# Mutating a nanobody against an Anopheles kinase

The target is a kinase from Anopheles, possibly a single domain of it.

Target sequence: AGLEWPCIMDVKIGRRTWDPLATPEKRRAEEGKYKACRQRYGLCIPGFQFYAVRKGGALVRHGKDYGKRLTEDNIRDAFLLYLNATEDGRLSRTLLERFLADLRIIRDWARKQTTFRLYSSSVLLVYDAAQLGQCDDSALQRNTSLNASNGQTVAAPLAVKARMIDFAHAFPVDASEAGTVDDNYLQGVESLVGLFEQFLAAEGNVD

Starting nanobody (numbered sequentially, not by an antibody scheme): QVQLQESGGGLVQPGGSLRLSCAASGTDIKYNMMGWYRQAPGKERELVASIGYLDITKYAESVEGRFTISRDNVKNTLYLQMNSLKPEDTAMYYCRDFYTDSWGQGTQVTVSS

Here is the predicted structure of the unmutated complex.
């Protein structure tokens, strides 16, 4: 897409990332990575980038070394950084609502599906930080119309998406587990939705 | 090391009740999908009941309404309450931690008059 300031976060879902075909050596390697957050939240953050709106749009990238140092106590800071929180910790309500719409679809699917087990799959979060001030601006609310060459206007939607990716390690549910949901994946998605709901609640209720 | 230790099996008359326990160590079961399986002589091991992270339970049709899976996260112990037992419930019962893919040694349940 033609995003100006693409902010991208890879959220790997699952407490267990090694699939049924993993060698003991591979299993040990996977069990050792990102252990604190993986065990508490069923997810980890291998990396992300964002454009810091309060530093003139400077690109900031955090890789696996940053993700490996995250704990159950500070993983929220990674999301605040990624989401361009203000100095006093405030977030765009519209951004949170748009992410939650996609994340809840993924969660609702995960609550019902009993066909596959997903290992090492991710939810990819993407937004355009250049649009961030526009979505919280009173002028944006009044300016739901954008000028077209013929005088007709079209509202420009905020570019925010959460997508499931990385299905190379999807396996059919074994007959001995028939009828059960992918609890490993579901736990991580529920944690992710819960974190964003907590962020939204902290921004106050628009009702 | 993950260890699962079943107890509570025994001999019981039809219509009776038993409560199986599975004490876990080396893992925190409140975050894991856990399950009870059983294996009767000459048959394959079958899932009897499971309980997930959000306490979502699943039961085999043959035991639904009679068996209840639960856990005590403080004691780190999984339970299977078995009521209205029938001779066809006779089997070795096994505890499984789906996250670690660990099994206990099993506890025998025998239902006979």
């Amino acid at each position: 897409a033609g995003l100006e300031w693409p902010c991208i976060m890879d959220v790997k879902i699952g407490r267990r990332t090694w699939d049924p075909l993993a060698t003991p050596e591979k299993r040990r390697a996977e069990e050792g990575k990102y252990k604190a957050c993986r065990q508490r939240y069923g997810l980890c953050i291998p990396g992300f980038q964002f454009y810091a709106v309060r530093k003139g749009g400077a690109l900031v990238r955090h890789g696996k070394d940053y993700g490996k140092r995250l704990t159950e106590d500070n993983i929220r800071d990674a999301f605040l950084l990624y989401l361009n929180a203000t100095e006093d910790g405030r977030l765009s309500r519209t951004l949170l609502e748009r992410f939650l719409a996609d994340l809840r679809i993924i969660r609702d699917w995960a609550r019902k599906q009993t066909t596959f087990r997903l290992y090492s799959s991710s939810v990819l979060l993407v937004y355009d930080a250049a649009q961030l001030g526009q979505c919280d601006d009173s002028a944006l609310q009044r300016n739901t119309s954008l000028n077209a060459s013929n005088g007709q206007t079209v509202a420009a939607p905020l570019a925010v998406k959460a997508r499931m990716i990385d299905f190379a390690h999807a396996f059919p549910v074994d007959a001995s587990e028939a009828g059960t949901v992918d609890d490993n994946y579901l736990q991580g998605v529920e944690s992710l939705v819960g974190l964003f709901e907590q962020f939204l609640a902290a921004e106050g209720n628009v009702d | 090391q993950v260890q699962l230790q079943e107890s509570g099996g025994g001999l019981v008359q039809p219509g009776g009740s038993l409560r199986l326990s599975c004490a876990a160590s080396g893992t925190d079961i409140k975050y894991n999908m856990m399950g009870w399986y059983r294996q009767a002589p000459g048959k394959e091991r079958e899932l009897v009941a499971s309980i997930g992270y959000l306490d979502i339970t699943k039961y085999a049709e043959s035991v639904e309404g009679r068996f209840t899976i639960s856990r005590d996260n403080v004691k780190n112990t999984l339970y299977l309450q078995m009521n209205s037992l029938k001779p066809e419930d006779t089997a070795m019962y096994y505890c499984r931690d789906f996250y670690t893919d660990s099994w206990g040694q099993g506890t025998q349940v025998t239902v006979s008059s």

All structures and binding effects here come from computation, and none from experiment.

## Trial 1

What does glutamine in place of Tyr31 do in the binder's CDR1 loop?

Result: The variant is a better predicted binder than the starting design and becomes the parent, the design on which further mutations are made. Tyr31 hydrogen bonds through its backbone to the target's Arg15. Gln31 keeps that bond and adds a backbone bond to target Gln187, which may explain the gain. Elsewhere, binder Tyr53 comes to rest against target Glu190, while binder Tyr99 leaves target Arg16.

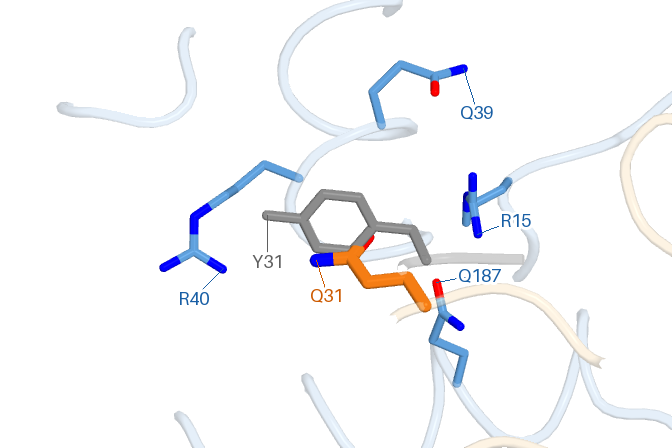
Glutamine (orange) in place of Tyr31 (gray), with target Arg15, Gln39, Arg40 and Gln187 (blue). Here and below, any dashes link polar atoms that lie close in one sampled model; only those that persist from model to model count as bonds in the text.

## Trial 2

How does the binder fare with methionine in place of Leu54, in CDR2?

Result: Predicted binding is about the same, so the parent stays. Leu54 lies against target Glu190, whereas methionine only grazes target Arg111 and Glu190. Binder Tyr99 regains its contact with target Arg16. A flexible, nonaromatic side chain seems acceptable here without offering an advantage.

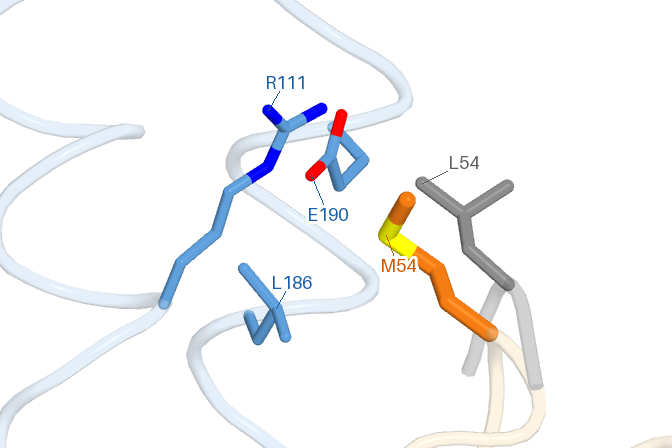
Methionine in place of Leu54, with target Arg111, Leu186 and Glu190.

## Trial 3

What happens with tyrosine in place of Asn32, in the binder's CDR1?

Result: This is a far poorer predicted binder than the parent, and it is dropped. Asn32 hydrogen bonds to target Arg15, but the tyrosine variant cannot be placed reliably on the target, so its contacts are unknown. A large ring may not fit where the compact amide makes its bond.

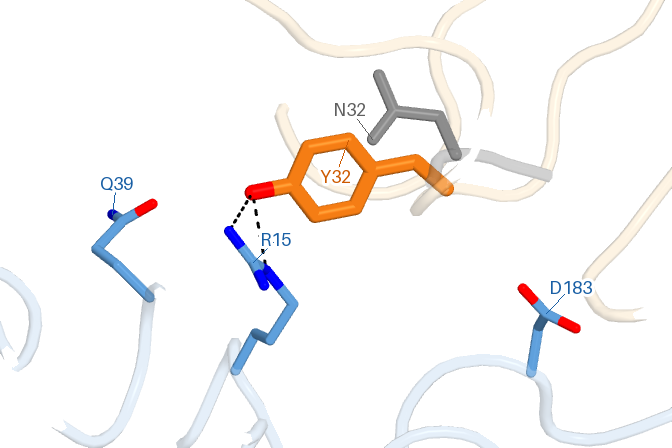
Tyrosine in place of Asn32, with target Arg15, Gln39 and Asp183.

## Trial 4

What is the effect of glutamine in place of Met33, also in CDR1?

Result: The mutation gives a better predicted binder and is carried forward. Met33 sits against target Thr180 and Asp183. Gln33 stays against Asp183 and trades the Thr180 contact for a hydrogen bond to the backbone of target Val181. Glutamine is similar to methionine in length, and its amide probably suits this polar stretch better. Binder Tyr53 also gains contact with target Leu186, while binder Tyr99 loses a hydrogen bond to target Gln39.

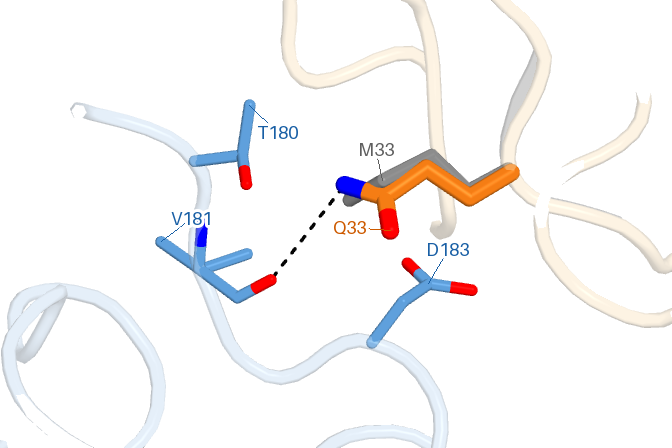
Glutamine in place of Met33, with target Thr180, Val181 and Asp183.

## Trial 5

What follows from alanine in place of Tyr99, in the binder's CDR3?

Result: Alanine makes a poorer predicted binder, and Tyr99 stays. The tyrosine rests against target Arg15, while alanine has no lasting contact with the target. Aromatic rings often pack well against arginine, and a methyl group is probably too short to substitute. New packing between binder Arg96 and target Glu177 does not make up the difference.

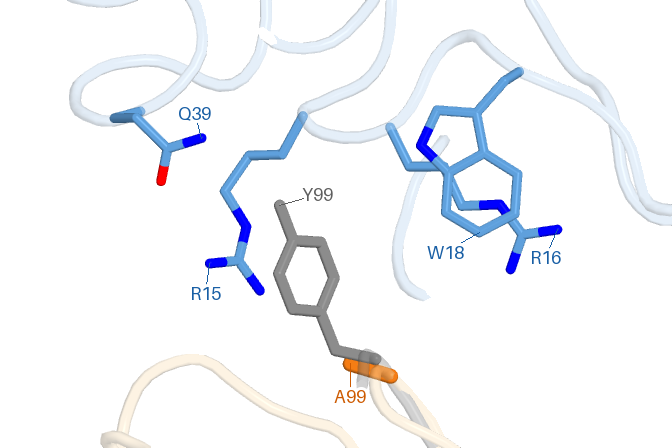
Alanine in place of Tyr99, with target Arg15, Arg16, Trp18 and Gln39.

## Trial 6

How does phenylalanine in place of Leu54, in CDR2, compare with the parent?

Result: It is a poorer predicted binder and is not kept. The ring retains leucine's contact with target Glu190 and also reaches target Leu186 and Gln187. However, the binder's neighbouring Tyr53 loses its contacts with Leu186 and Glu190. The rings may compete for the same stretch of target helix, so that what one gains the other gives up.

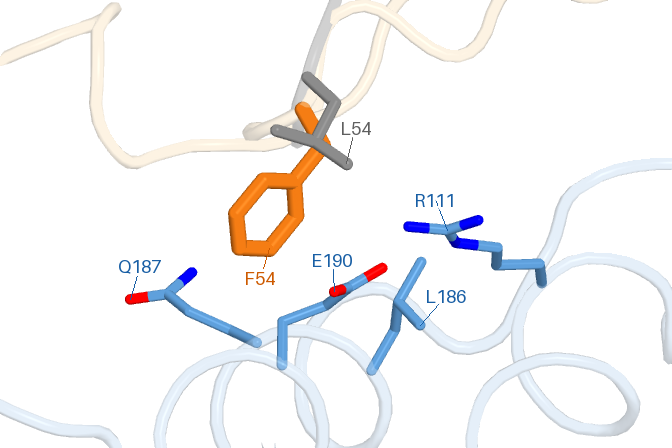
Phenylalanine in place of Leu54, with target Arg111, Leu186, Gln187 and Glu190.

## Trial 7

What comes of aspartate in place of Tyr53, in CDR2, together with tyrosine in place of Phe98, in CDR3?

Result: The pair yields a far poorer predicted binder, and neither mutation is kept. In the parent, Tyr53 hydrogen bonds through its backbone to target Asp183 and lies along target Leu186, Gln187 and Glu190, while Phe98 meets target Glu177. The variant has no dependable modelled position. Replacing a broad ring with a negative charge near acidic residues is a plausible cause, but the effects of the two mutations cannot be separated.

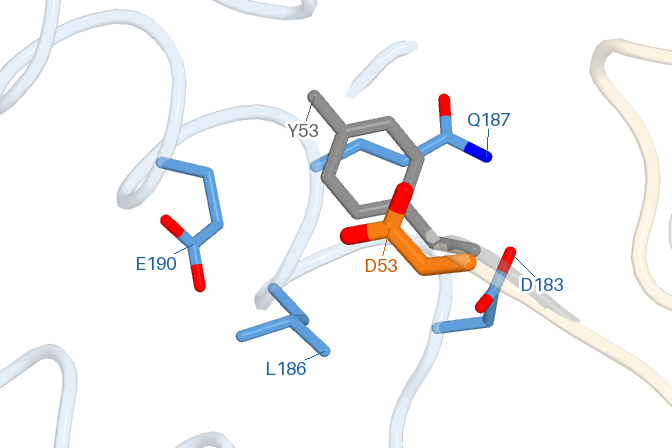
Aspartate in place of Tyr53, overlaid on the parent's pose, with target Asp183, Leu186, Gln187 and Glu190.

## Trial 8

What if CDR1 carries both aspartate in place of Asn32 and tyrosine in place of Gln33?

Result: The design is a far poorer predicted binder, so the parent stands. There, Asn32 hydrogen bonds to target Arg15, and Gln33 bonds to the backbone of target Val181 and touches target Asp183. How the variant would sit is uncertain. Aspartate might be repelled by Asp183, or tyrosine might be too bulky, but neither can be blamed alone.

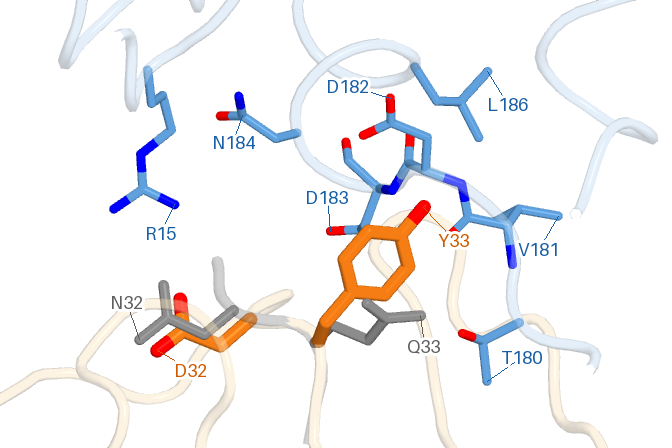
Aspartate in place of Asn32 and tyrosine in place of Gln33, overlaid on the parent's pose, with target residues including Arg15, Thr180, Val181 and Asp183.

## Trial 9

What does tyrosine in place of Leu54 do in the binder's CDR2?

Result: The outcome is a poorer predicted binder, and leucine remains. Tyr54 touches target Glu190, as leucine does, and adds target Gln187. As with phenylalanine, binder Tyr53 loses contact with target Leu186 and Glu190. The repeated pattern suggests that a ring at position 54 disturbs its neighbour's packing.

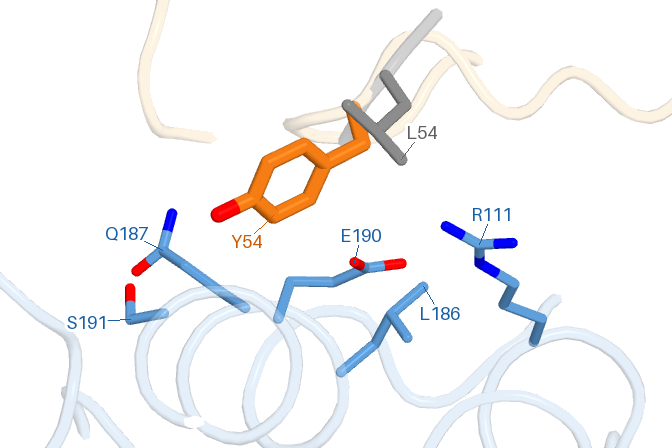
Tyrosine in place of Leu54, with target Arg111, Leu186, Gln187, Glu190 and Ser191.

## Trial 10

How does the binder respond to aspartate in place of Tyr99, in CDR3?

Result: It becomes a far poorer predicted binder, and the mutation is discarded. Tyr99 lies against target Arg15, whereas no trustworthy arrangement emerges for the aspartate variant. An acid might seem a natural partner for arginine, but opposite charge apparently cannot replace the ring's packing here.

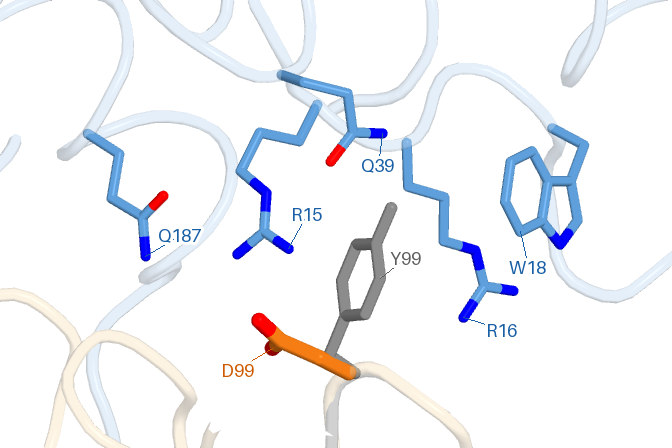
Aspartate in place of Tyr99, overlaid on the parent's pose, with target Arg15, Arg16, Trp18, Gln39 and Gln187.

## Trial 11

What is the effect of arginine in place of Gln31, in the binder's CDR1?

Result: Arginine gives a better predicted binder, which becomes the parent. Arg31 preserves glutamine's backbone hydrogen bonds to target Arg15 and Gln187. It also lies against Arg15 and hydrogen bonds to the backbone of target Gln39. This brings its positive charge close to that of Arg15, but the contacts afforded by the longer side chain appear to outweigh the repulsion.

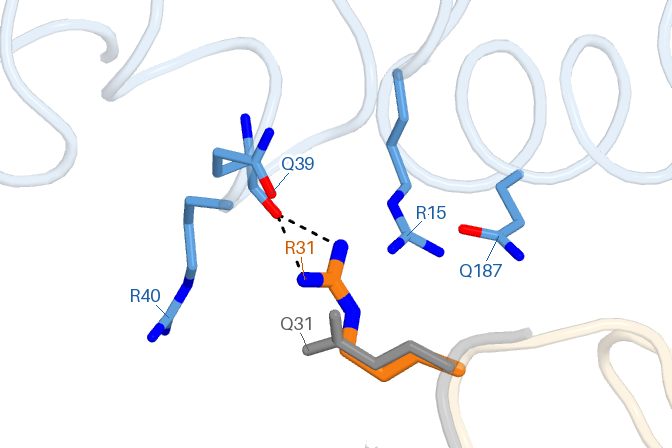
Arginine in place of Gln31, with target Arg15, Gln39, Arg40 and Gln187.

## Trial 12

What happens with serine in place of Asn32, in CDR1?

Result: The variant is a poorer predicted binder, so Asn32 is retained. Serine loses the hydrogen bond to target Arg15 and only brushes that residue and target Asp183 and Gln187. It is probably too short to bond as asparagine does. Binder Arg31 also stops packing against Arg15 and comes near the like charge of target Arg40.

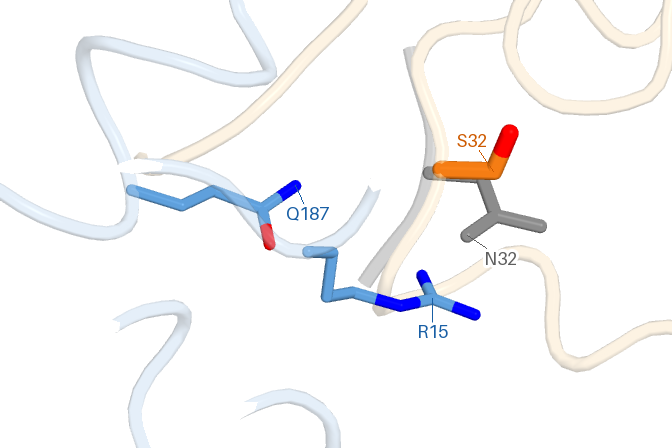
Serine in place of Asn32, with target Arg15 and Gln187.

## Trial 13

How does valine in place of Tyr99, in CDR3, compare with the parent?

Result: Valine makes a poorer predicted binder and is set aside. The tyrosine's contact with target Arg15 disappears, and valine forms no stable contact of its own. Being hydrophobic seems insufficient without the ring's reach and flat face.

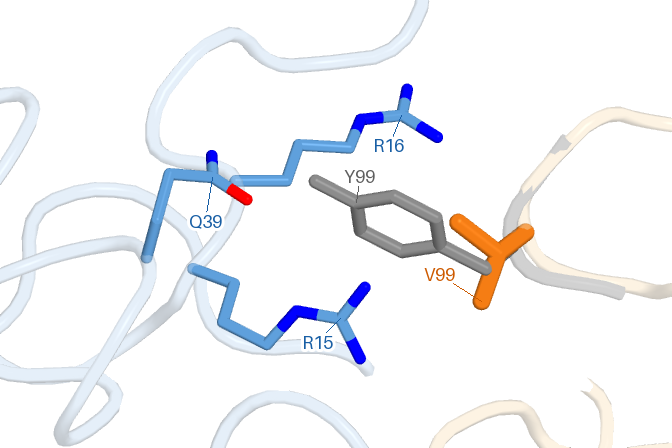
Valine in place of Tyr99, with target Arg15, Arg16 and Gln39.

## Trial 14

What comes of tyrosine in place of Lys58, in CDR2, together with methionine in place of Phe98, in CDR3?

Result: Together they make a better predicted binder, and both pass into the parent. Lys58 touches target Gly179, and Tyr58 extends that contact to target Thr180. Met98 rests against target Glu177 as Phe98 does, and the binder's framework residue Leu47 now meets Glu177 too. Fuller packing around this target loop may explain the gain, though neither mutation can be credited separately.

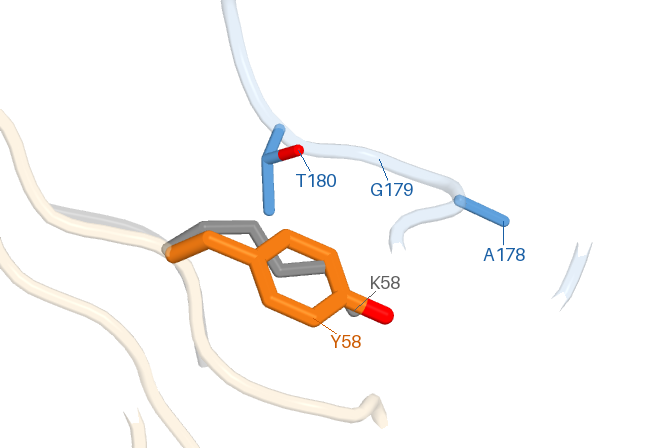
Tyrosine in place of Lys58, with target Ala178, Gly179 and Thr180.

## Trial 15

What does histidine in place of Gly52 do in the binder's CDR2?

Result: It produces a far poorer predicted binder, and glycine stays. Gly52 only skims target Asp183, and the histidine variant cannot be positioned with confidence. There may be no room for a side chain, or the loop may need glycine's backbone flexibility. The contacts do not settle which.

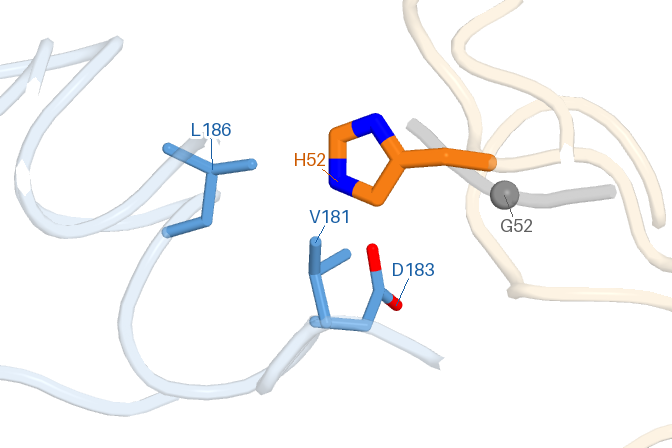
Histidine in place of Gly52, with target Val181, Asp183 and Leu186.

## Trial 16

What follows from threonine in place of Arg96, in the binder's CDR3?

Result: This is a far poorer predicted binder, and the parent is unchanged. Arg96 forms a salt bridge with target Glu177, while the short, uncharged threonine makes no sustained target contact. Binder Gln33 also loses its bond to the backbone of target Val181, and binder Leu47 leaves Glu177. The salt bridge may therefore help hold this whole target loop against the nanobody.

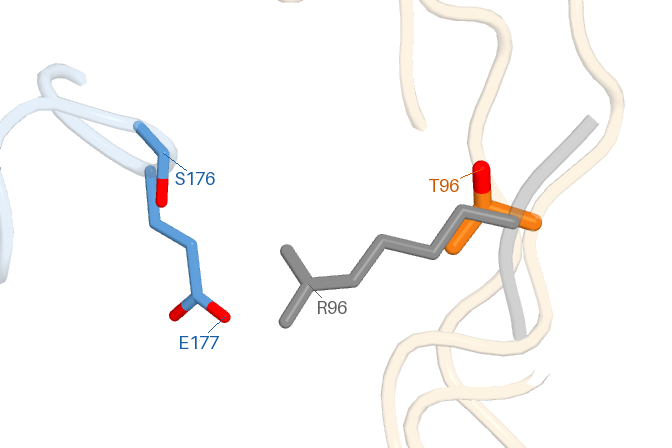
Threonine in place of Arg96, with target Ser176 and Glu177.

## Trial 17

How does the binder fare with glycine in place of Tyr99, in CDR3?

Result: Glycine gives a poorer predicted binder and is not adopted. With no side chain, it loses the packing against target Arg15 and holds no other steady contact. This agrees with alanine and valine in suggesting that the ring matters.

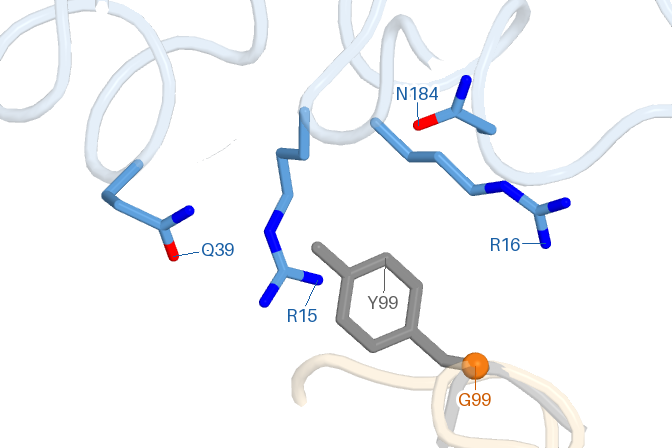
Glycine in place of Tyr99, with target Arg15, Arg16, Gln39 and Asn184.

## Which design comes out best?

The design from trial 14 is the best overall, a far better predicted binder than the start, with a confidently modelled interface. It carries arginine in place of Tyr31, glutamine in place of Met33, tyrosine in place of Lys58 and methionine in place of Phe98.

Final sequence: QVQLQESGGGLVQPGGSLRLSCAASGTDIKRNQMGWYRQAPGKERELVASIGYLDITYYAESVEGRFTISRDNVKNTLYLQMNSLKPEDTAMYYCRDMYTDSWGQGTQVTVSS

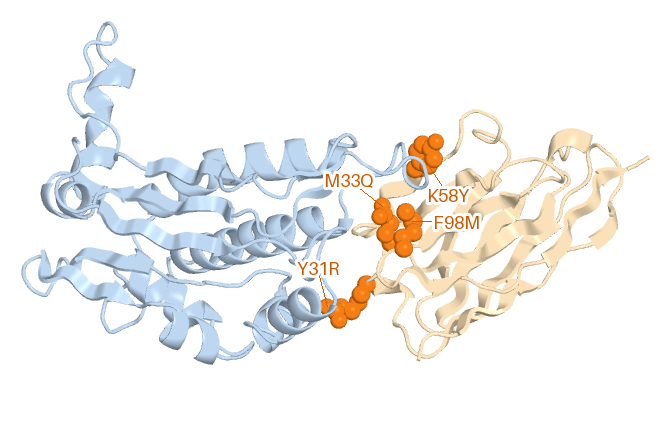
The whole final complex, with the target in pale blue, the binder in pale orange and the side chains that differ from the start as orange spheres.

## What does this target want from a binder?

Around target Arg15, the predictions favor a long hydrogen-bonding arginine at binder position 31, a compact asparagine at 32 and a tyrosine ring at 99.

Along the target loop from Ser176 to Val181, they favor binder Arg96 for its salt bridge to Glu177 and binder Gln33 for its bond to the Val181 backbone. Binder Tyr58 and Met98 are favored as a pair for packing against this loop, which the binder's Tyr37, Leu47 and Ile56 also touch.

On the target helix from Asp183 to Glu190, they favor keeping binder Tyr53, flanked by glycine at 52 and a nonaromatic leucine or methionine at 54.

The predictions argue against these binder changes: small or acidic residues at 99, serine or tyrosine at 32, histidine at 52, aromatic rings at 54 and threonine at 96. They also disfavor Asp53 with Tyr98, and Asp32 with Tyr33, each judged only as a pair.